# Mutating a minibinder against a DHHA1 domain-containing protein

The target was a DHHA1 domain-containing protein from a Bacteroidales bacterium.

Target sequence: MGMALNERMTVLSELRTAYISLTKKDLTDFNHVKGDTEGFVNLPLSIKGINFSVLFIEKDNFVKLSFRSRGRFPVNEFASKYFAGGGHRNASGGESYDTLENTIKYFLKVLEENADRLKNVF

Starting binder: SLSDEDFRALAQAIVESYGEDSDEGDKILEMIEDPDADPATILKALKELFKDSPIVQLFLKILEEQ

Folding the sequences together gives this model.
Amino acid sequence: MGMALNERMTVLSELRTAYISLTKKDLTDFNHVKGDTEGFVNLPLSIKGINFSVLFIEKDNFVKLSFRSRGRFPVNEFASKYFAGGGHRNASGGESYDTLENTIKYFLKVLEENADRLKNVF
Amino acid sequence: SLSDEDFRALAQAIVESYGEDSDEGDKILEMIEDPDADPATILKALKELFKDSPIVQLFLKILEEQ
């Protein structure tokens, strides 16, 4: 069991960022659900001081990412640069063709490369 | 791990995003604002309010574990 799989939700207050990860087991333990888990990405933005939220969803052969931001951090540029994605300035998606654990590790590396932009939101 | 303040913000967001107007939801919102209400009691109330919502139950499980 990878260490990253025990961090289902993480708040990085110093980077104004929170993220949630859902494993394939989480998804298969559900009964069939008409709605979806995409809405989870919005919930961490309710935390005071959090301006960037990321949801990782483990799929069979890749990880689907959803990005949401509040304020000036442009998640479409972040998604495009690092995760083969895009979308709107405050709501974007992406993909990673790697394991969930490696995807989160890569995300954390590139998040630190953007630390100044993440900390300097107003 | 979540601070008490962060937990309460998430609990409020769950009720506002997934809840319908109800006396039970209003009582949970009051508990969230009450600094003496402990997080475990709030979480238990959320599990009952949303007992028929598998999607909310998944999020509450995540919140409880971390």

All structures and binding effects described here were computed, and none has been tested experimentally.

## Step 1: A13H, D21P, I55M

Put simply, A13H, D21P and I55M were predicted to make the binder hold the target far less tightly. H13 settled against target L43 and S46, which alanine had only grazed. In helix 4, M55 kept target F40 but traded T37 for D36. Loop position 21 had no stable contact before or after, so the interface offered little explanation, although proline may have strained the loop.

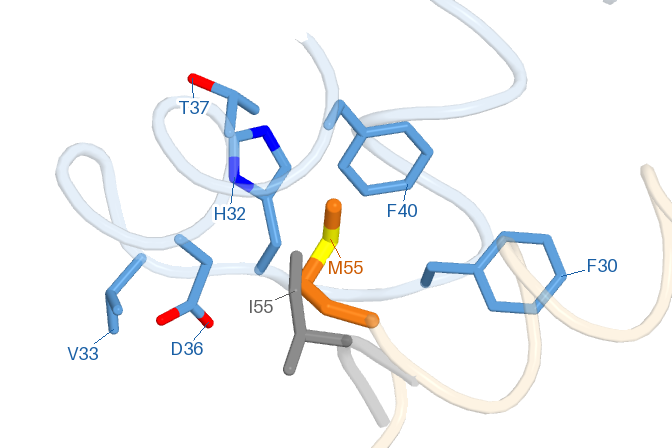
I55M near target D36, T37 and F40, with the old side chain gray, the new one orange and target residues blue. In every panel, a dashed line is a polar contact in that particular model; the text counts only contacts that most of the models share.

## Step 2: E5N, L58V, Q66D

Set against the working design, still the starting sequence, the E5N, L58V, Q66D variant showed far inferior predicted binding. In helix 4, L58 had reached target L22, D26, F30 and F40, whereas the shorter valine kept only the phenylalanines. N5 lost a faint contact with target K48, and D66 gained a hydrogen bond to the target M9 backbone. Reduced hydrophobic bulk at 58 may have contributed.

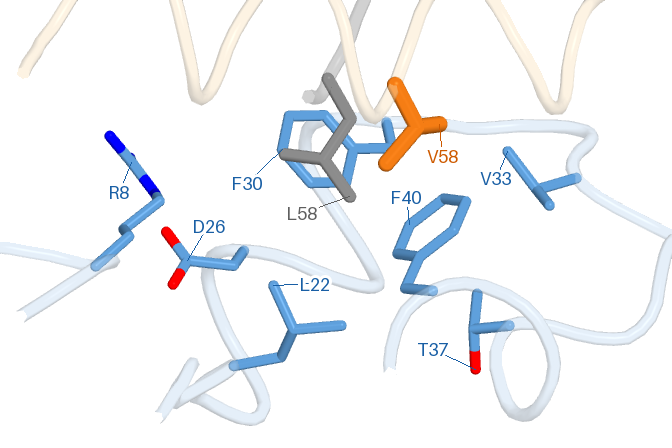
L58V among target L22, D26, F30 and F40.

## Step 3: P54G, I55M, F59M

The P54G, I55M, F59M variant outperformed the working design in predicted binding and replaced it. Within helix 4, G54 only brushed target F30, and M55 kept F40 while losing T37. M59 retained target F40 and L43 and exchanged I20 for G39. Elsewhere, binder I14 met target L43 as binder Y18 left it. Flexible methionines may have fitted this hydrophobic surface better, but no mutation could be credited individually.

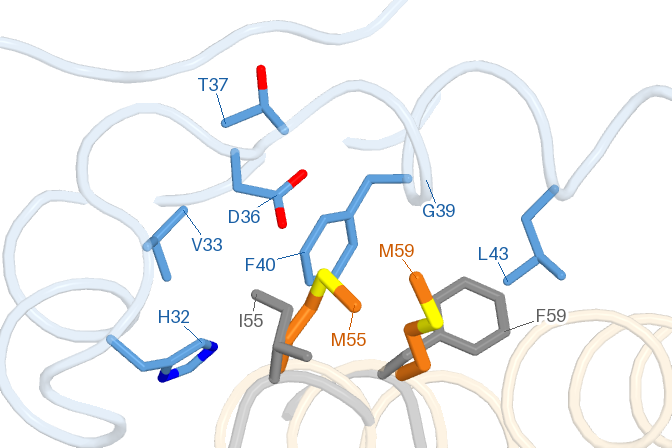
I55M and F59M beside target G39, F40 and L43.

## Step 4: L10R, K61Q, E65Y

Relative to the working design, L10R, K61Q and E65Y were expected to bind far worse. The variant could not be placed reliably, leaving only the old contacts to interpret. L10, in helix 1, had rested on target L43 and I47, unpromising neighbors for a charged arginine. Q61 removed a positive charge near target R8, but Y65 could not reproduce the glutamate's salt bridge to it.

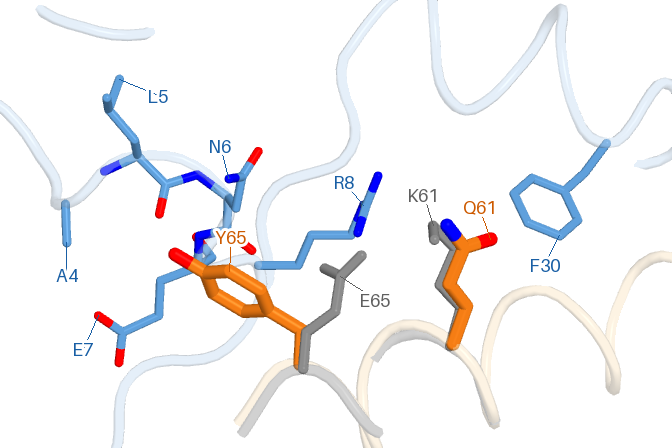
E65Y and K61Q overlaid on the earlier pose, near target R8 and F30.

## Step 5: E5D, L10V, V15L

Taken as a set, E5D, L10V and V15L appeared binding-neutral in the model and were not kept. All lay in helix 1. V10 held target I47 but no longer reached L43, D5 lost a marginal contact with target K48, and position 15 stayed clear of the target. A smaller hydrophobic residue seemed sufficient at 10.

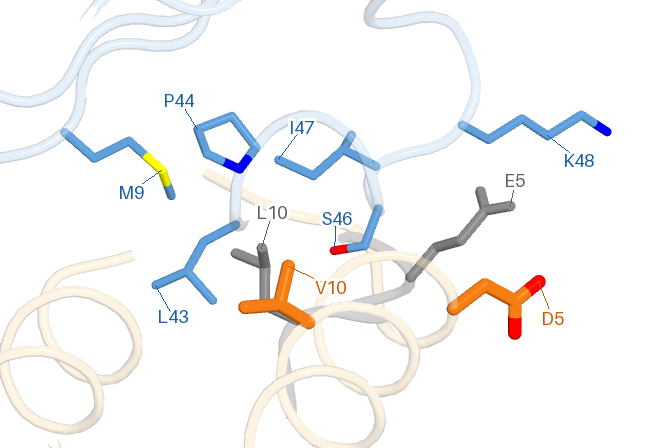
L10V and E5D near target L43, I47 and K48.

## Step 6: L2V, M55T, Q66W

In short, L2V, M55T and Q66W loosened the predicted grip on the target. Near the N terminus, V2 lost the leucine's contact with target M9. T55 still touched target F40, though with a smaller, more polar side chain, and binder M59 lost target L43. At the C terminus, W66 spread over target M9, V11 and I47 but gave up a hydrogen bond to the M9 backbone. The added surface apparently did not cover these losses.

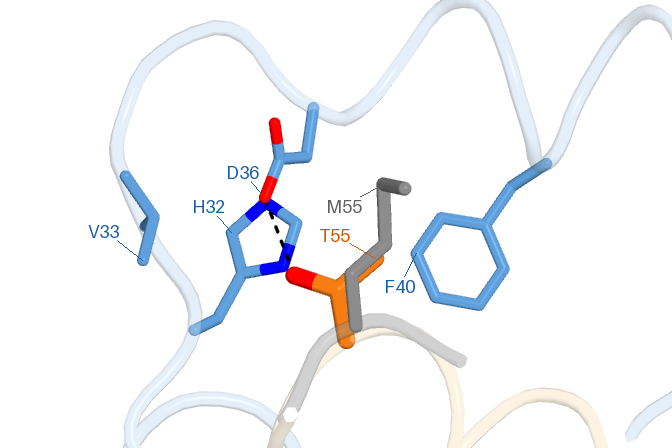
M55T beside target D36 and F40.

## Step 7: I14L, L58N, I62R

Compared with the working design, the I14L, L58N, I62R variant had far inferior predicted binding, and its placement was uncertain. L58 had lain against target L22, F30 and F40, and I62, a helical turn away, against R8, M9, I20 and F40. Polar replacements probably suited this largely hydrophobic patch poorly. The subtler change at 14, beside target L43, could not be judged separately.

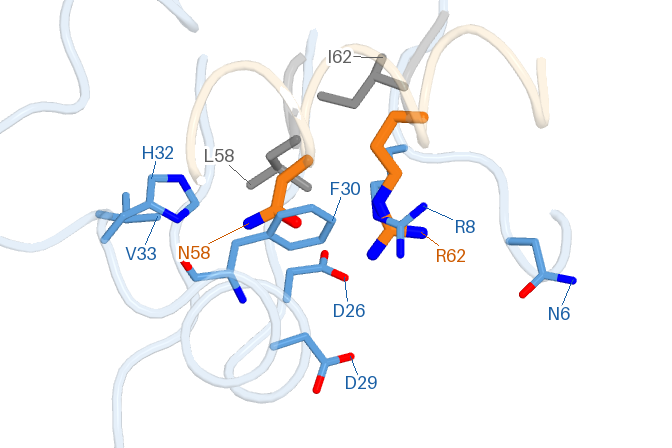
I62R and L58N overlaid on the earlier pose, near target R8, D26 and F30.

## Step 8: A9Q, M55F, L58W

The A9Q, M55F, L58W variant underperformed the working design by a wide margin in predicted binding. Yet Q9 hydrogen-bonded to the target K48 backbone, F55 extended to target F30, G35 and D36, and W58 added target D29 and a hydrogen bond to the D26 backbone. Meanwhile, binder M59 lost target G39 and L43. The large rings may have kept helix 4 from seating properly, a reminder that extra contacts need not mean a better fit.

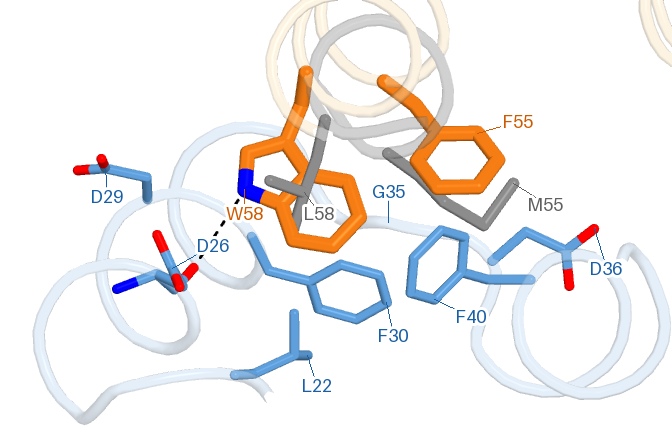
L58W and M55F among target D26, F30, D36 and F40.

## Step 9: E5D, L58I, K61W

Relative to the working design, E5D, L58I and K61W were expected to bind about the same, and were not adopted. D5 again lost its faint contact with target K48. I58 kept target F30 and F40 but lost L22, while W61 lay against target R8, D26 and F30 without lysine's repulsion from R8. Valine had made the same contacts at 58 in the step 2 loss, so isoleucine's extra bulk, compensation by W61 or the other step 2 mutations might explain the difference.

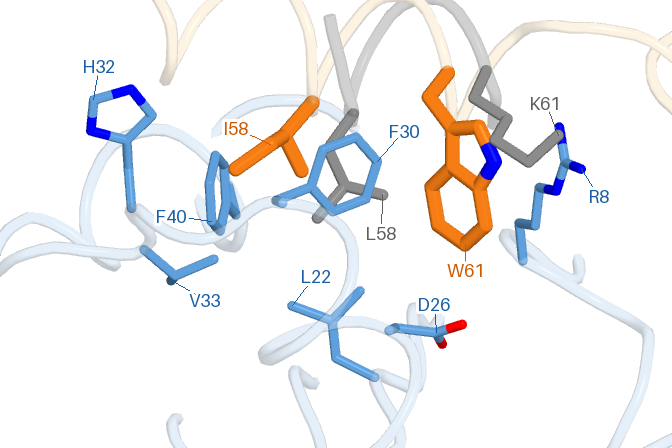
L58I and K61W near target R8, L22, F30 and F40.

## Step 10: L10V, A37T, A40S

Together, L10V, A37T and A40S appeared to leave modeled binding unchanged, so the working design stood. Binder positions 37, in a loop, and 40, in helix 3, made no lasting target contact. V10 again kept target I47 and released L43, supporting the inference that leucine's longer reach was dispensable.

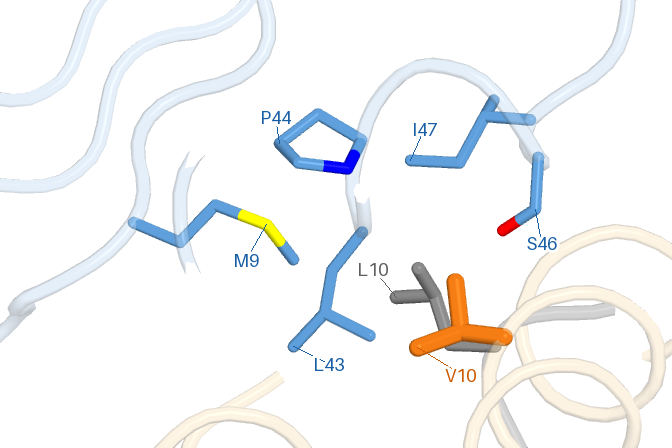
L10V beside target L43 and I47.

## Step 11: A13R, I14E, E65Q

Put simply, A13R, I14E and E65Q were predicted to weaken binding greatly. No dependable arrangement of the complex emerged. A13 had skirted target L43 and S46 and I14 had leaned on L43, so the mutations probably brought charges to a hydrophobic spot. Q65 preserved the glutamate's size but lacked the charge needed for a salt bridge with target R8.

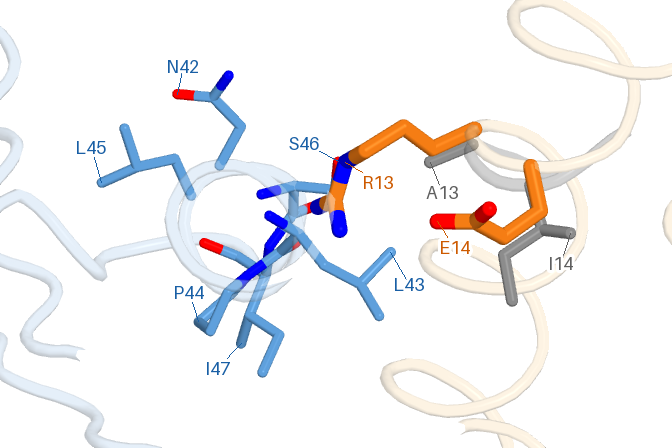
A13R and I14E overlaid on the earlier pose, near target L43 and S46.

## Step 12: Q12K, A13H, I28V

Set against the working design, the Q12K, A13H, I28V variant had superior predicted binding and took its place. H13 laid its ring against target L43, and binder D6 gained a hydrogen bond to the target K48 backbone. Positions 12 and 28 stayed off the interface, though they could have acted indirectly. Both A13H and I55M had now appeared in improvements, casting suspicion on D21P, or the particular combination, in step 1.

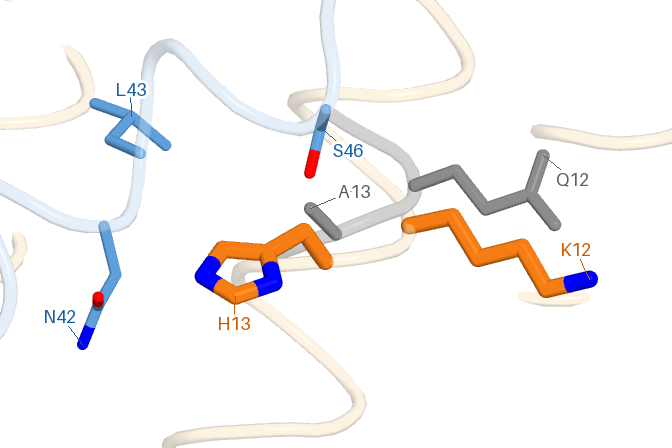
A13H and Q12K near target N42, L43 and S46.

## Step 13: D6A, G54F, E65I

The predicted binding of the D6A, G54F, E65I variant fell far short of the working design. A6 kept target I47 but lost the hydrogen bond to K48, and F54 merely skimmed target F30 and N31. I65 still touched target R8, but without the glutamate's salt bridge or hydrogen bond to its backbone. Losing polar anchors on both helices was a plausible cause.

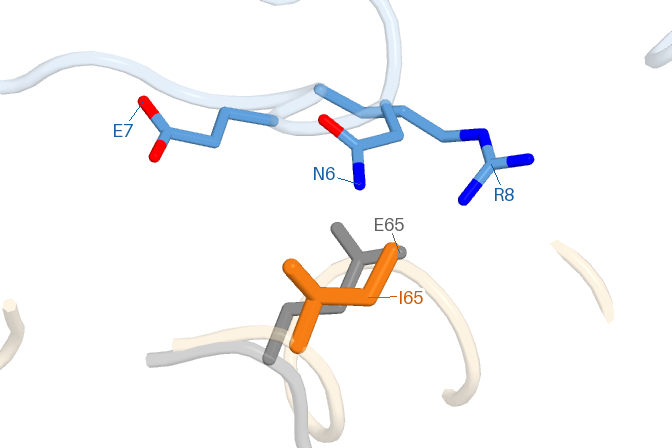
E65I beside target N6, E7 and R8.

## Step 14: L2Q, A9L, I14A

Relative to the working design, L2Q, A9L and I14A were expected to bind much worse. Q2 lost target M9 and I47, A14 lost L43, and L9 made less contact with S46 than alanine had. Binder D6 also let go of target I47 and K48. Binder H13 and Y18 formed new hydrogen bonds to the target backbone, but these apparently could not replace the lost packing.

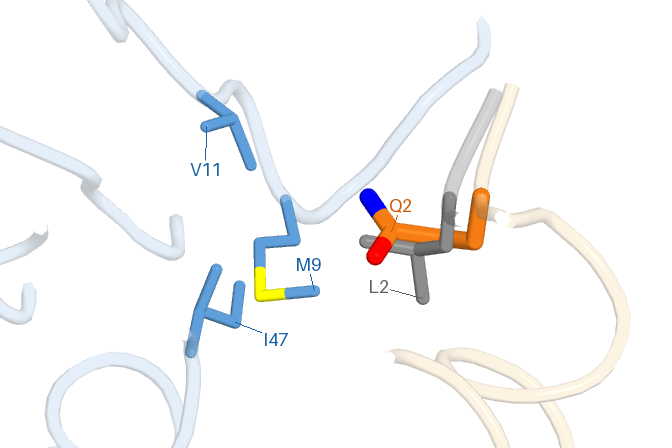
L2Q near target M9, V11 and I47.

## Step 15: L10M, M55I, E65I

As a group, L10M, M55I and E65I appeared to disfavor modeled binding strongly. M10 added target M9 to L43 and I47, and I55 retained target F40. I65, however, left target R8 and only grazed N6, while binder D6 and Q66 lost their hydrogen bonds to the target backbone. With the hydrophobic contacts at 10 and 55 preserved, the missing salt bridge was again the leading suspect.

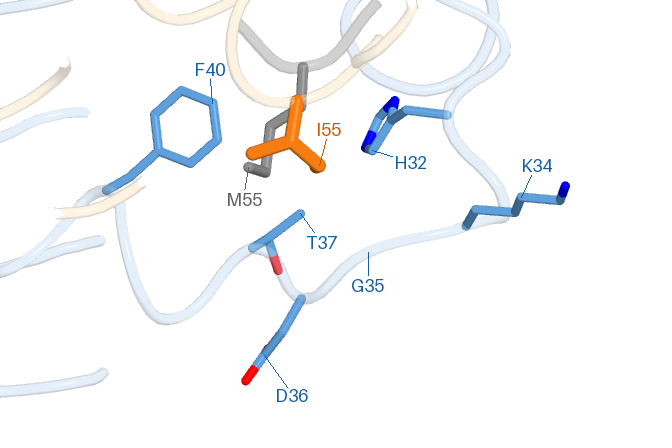
M55I near target D36, T37 and F40.

## Step 16: H13M, I62R, E65P

In plain terms, H13M, I62R and E65P made the predicted hold on the target far weaker. The binder shifted, although M13 stayed on target L43. R62 formed a salt bridge with target D26 and hydrogen bonds to the E7, M9 and S21 backbones, but abandoned F40. P65 lost the salt bridge to target R8 and may have distorted the helix end. The new polar network seemed a poor substitute for the original fit.

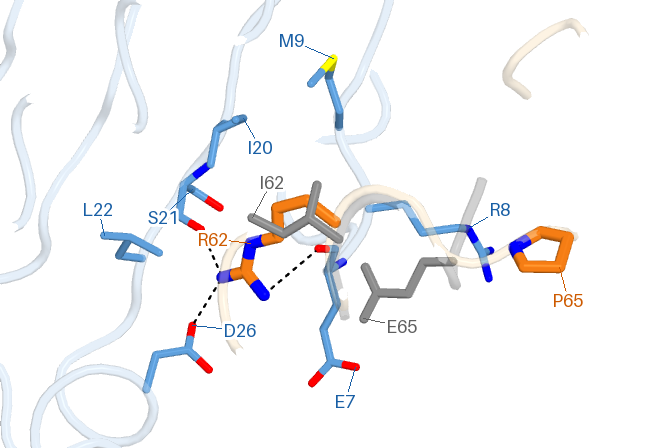
I62R and E65P among target E7, R8, I20 and D26.

## Step 17: L10V, Y18F, K61A

Compared with the working design, the L10V, Y18F, K61A variant showed superior predicted binding and was carried forward. V10 only lightly touched target L43, S46 and I47, and F18, like the tyrosine, grazed G39. A61 nestled against target F30 and removed a positive charge near R8. L10V had twice appeared in neutral variants, making the other mutations likelier contributors, though neither was tested alone.

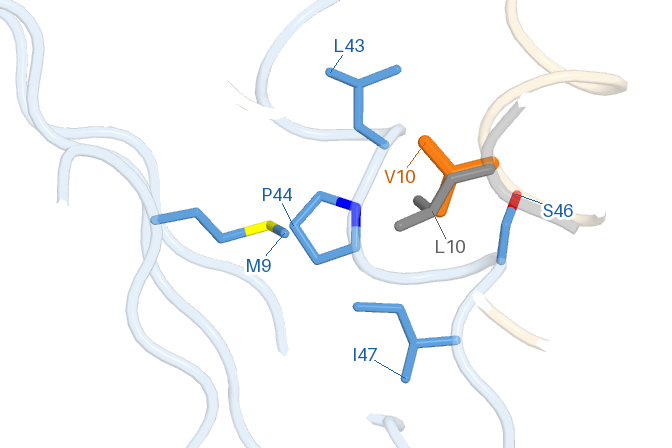
L10V near target L43, S46 and I47.

## The final design

The best design combined the mutations of steps 3, 12 and 17: L10V, Q12K, A13H, Y18F, I28V, P54G, I55M, F59M and K61A. It was predicted to bind far better than the starting binder, with a confidently modeled interface.

Final binder: SLSDEDFRAVAKHIVESFGEDSDEGDKVLEMIEDPDADPATILKALKELFKDSGMVQLMLAILEEQ

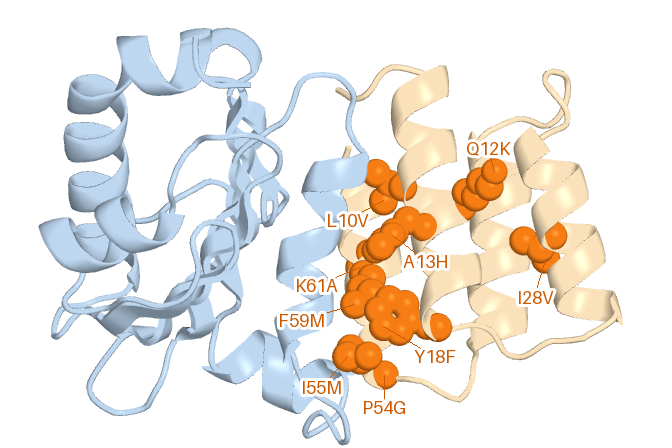
The whole final complex, with the target pale blue, the binder pale orange and side chains that differ from the start shown as orange spheres.

## What the target wants from a binder

The predictions favor medium-sized hydrophobic side chains on helix 4: M55, L58, M59 and I62 together covered target M9, L22, F30, F40 and L43. Position 61 did well with alanine beside target F30. Along the binder's N-terminal stretch, they favor L2 against target I47, a small A9 against S46, and H13 and I14 against L43, with valine sufficient at 10.

Polar residues are favored at the edges. Binder E65 paired with target R8, and every variant that replaced it was predicted to bind far worse. Binder D6 and Q66 hydrogen-bonded to the backbones of target K48 and M9, respectively.

The predictions argue against charges at binder positions 10, 14 and 62, a small or polar residue at 58, large aromatic rings at 55 and 58 together, and any loss of the acid at 65. Because the mutations always came in groups, each of these preferences remains an inference.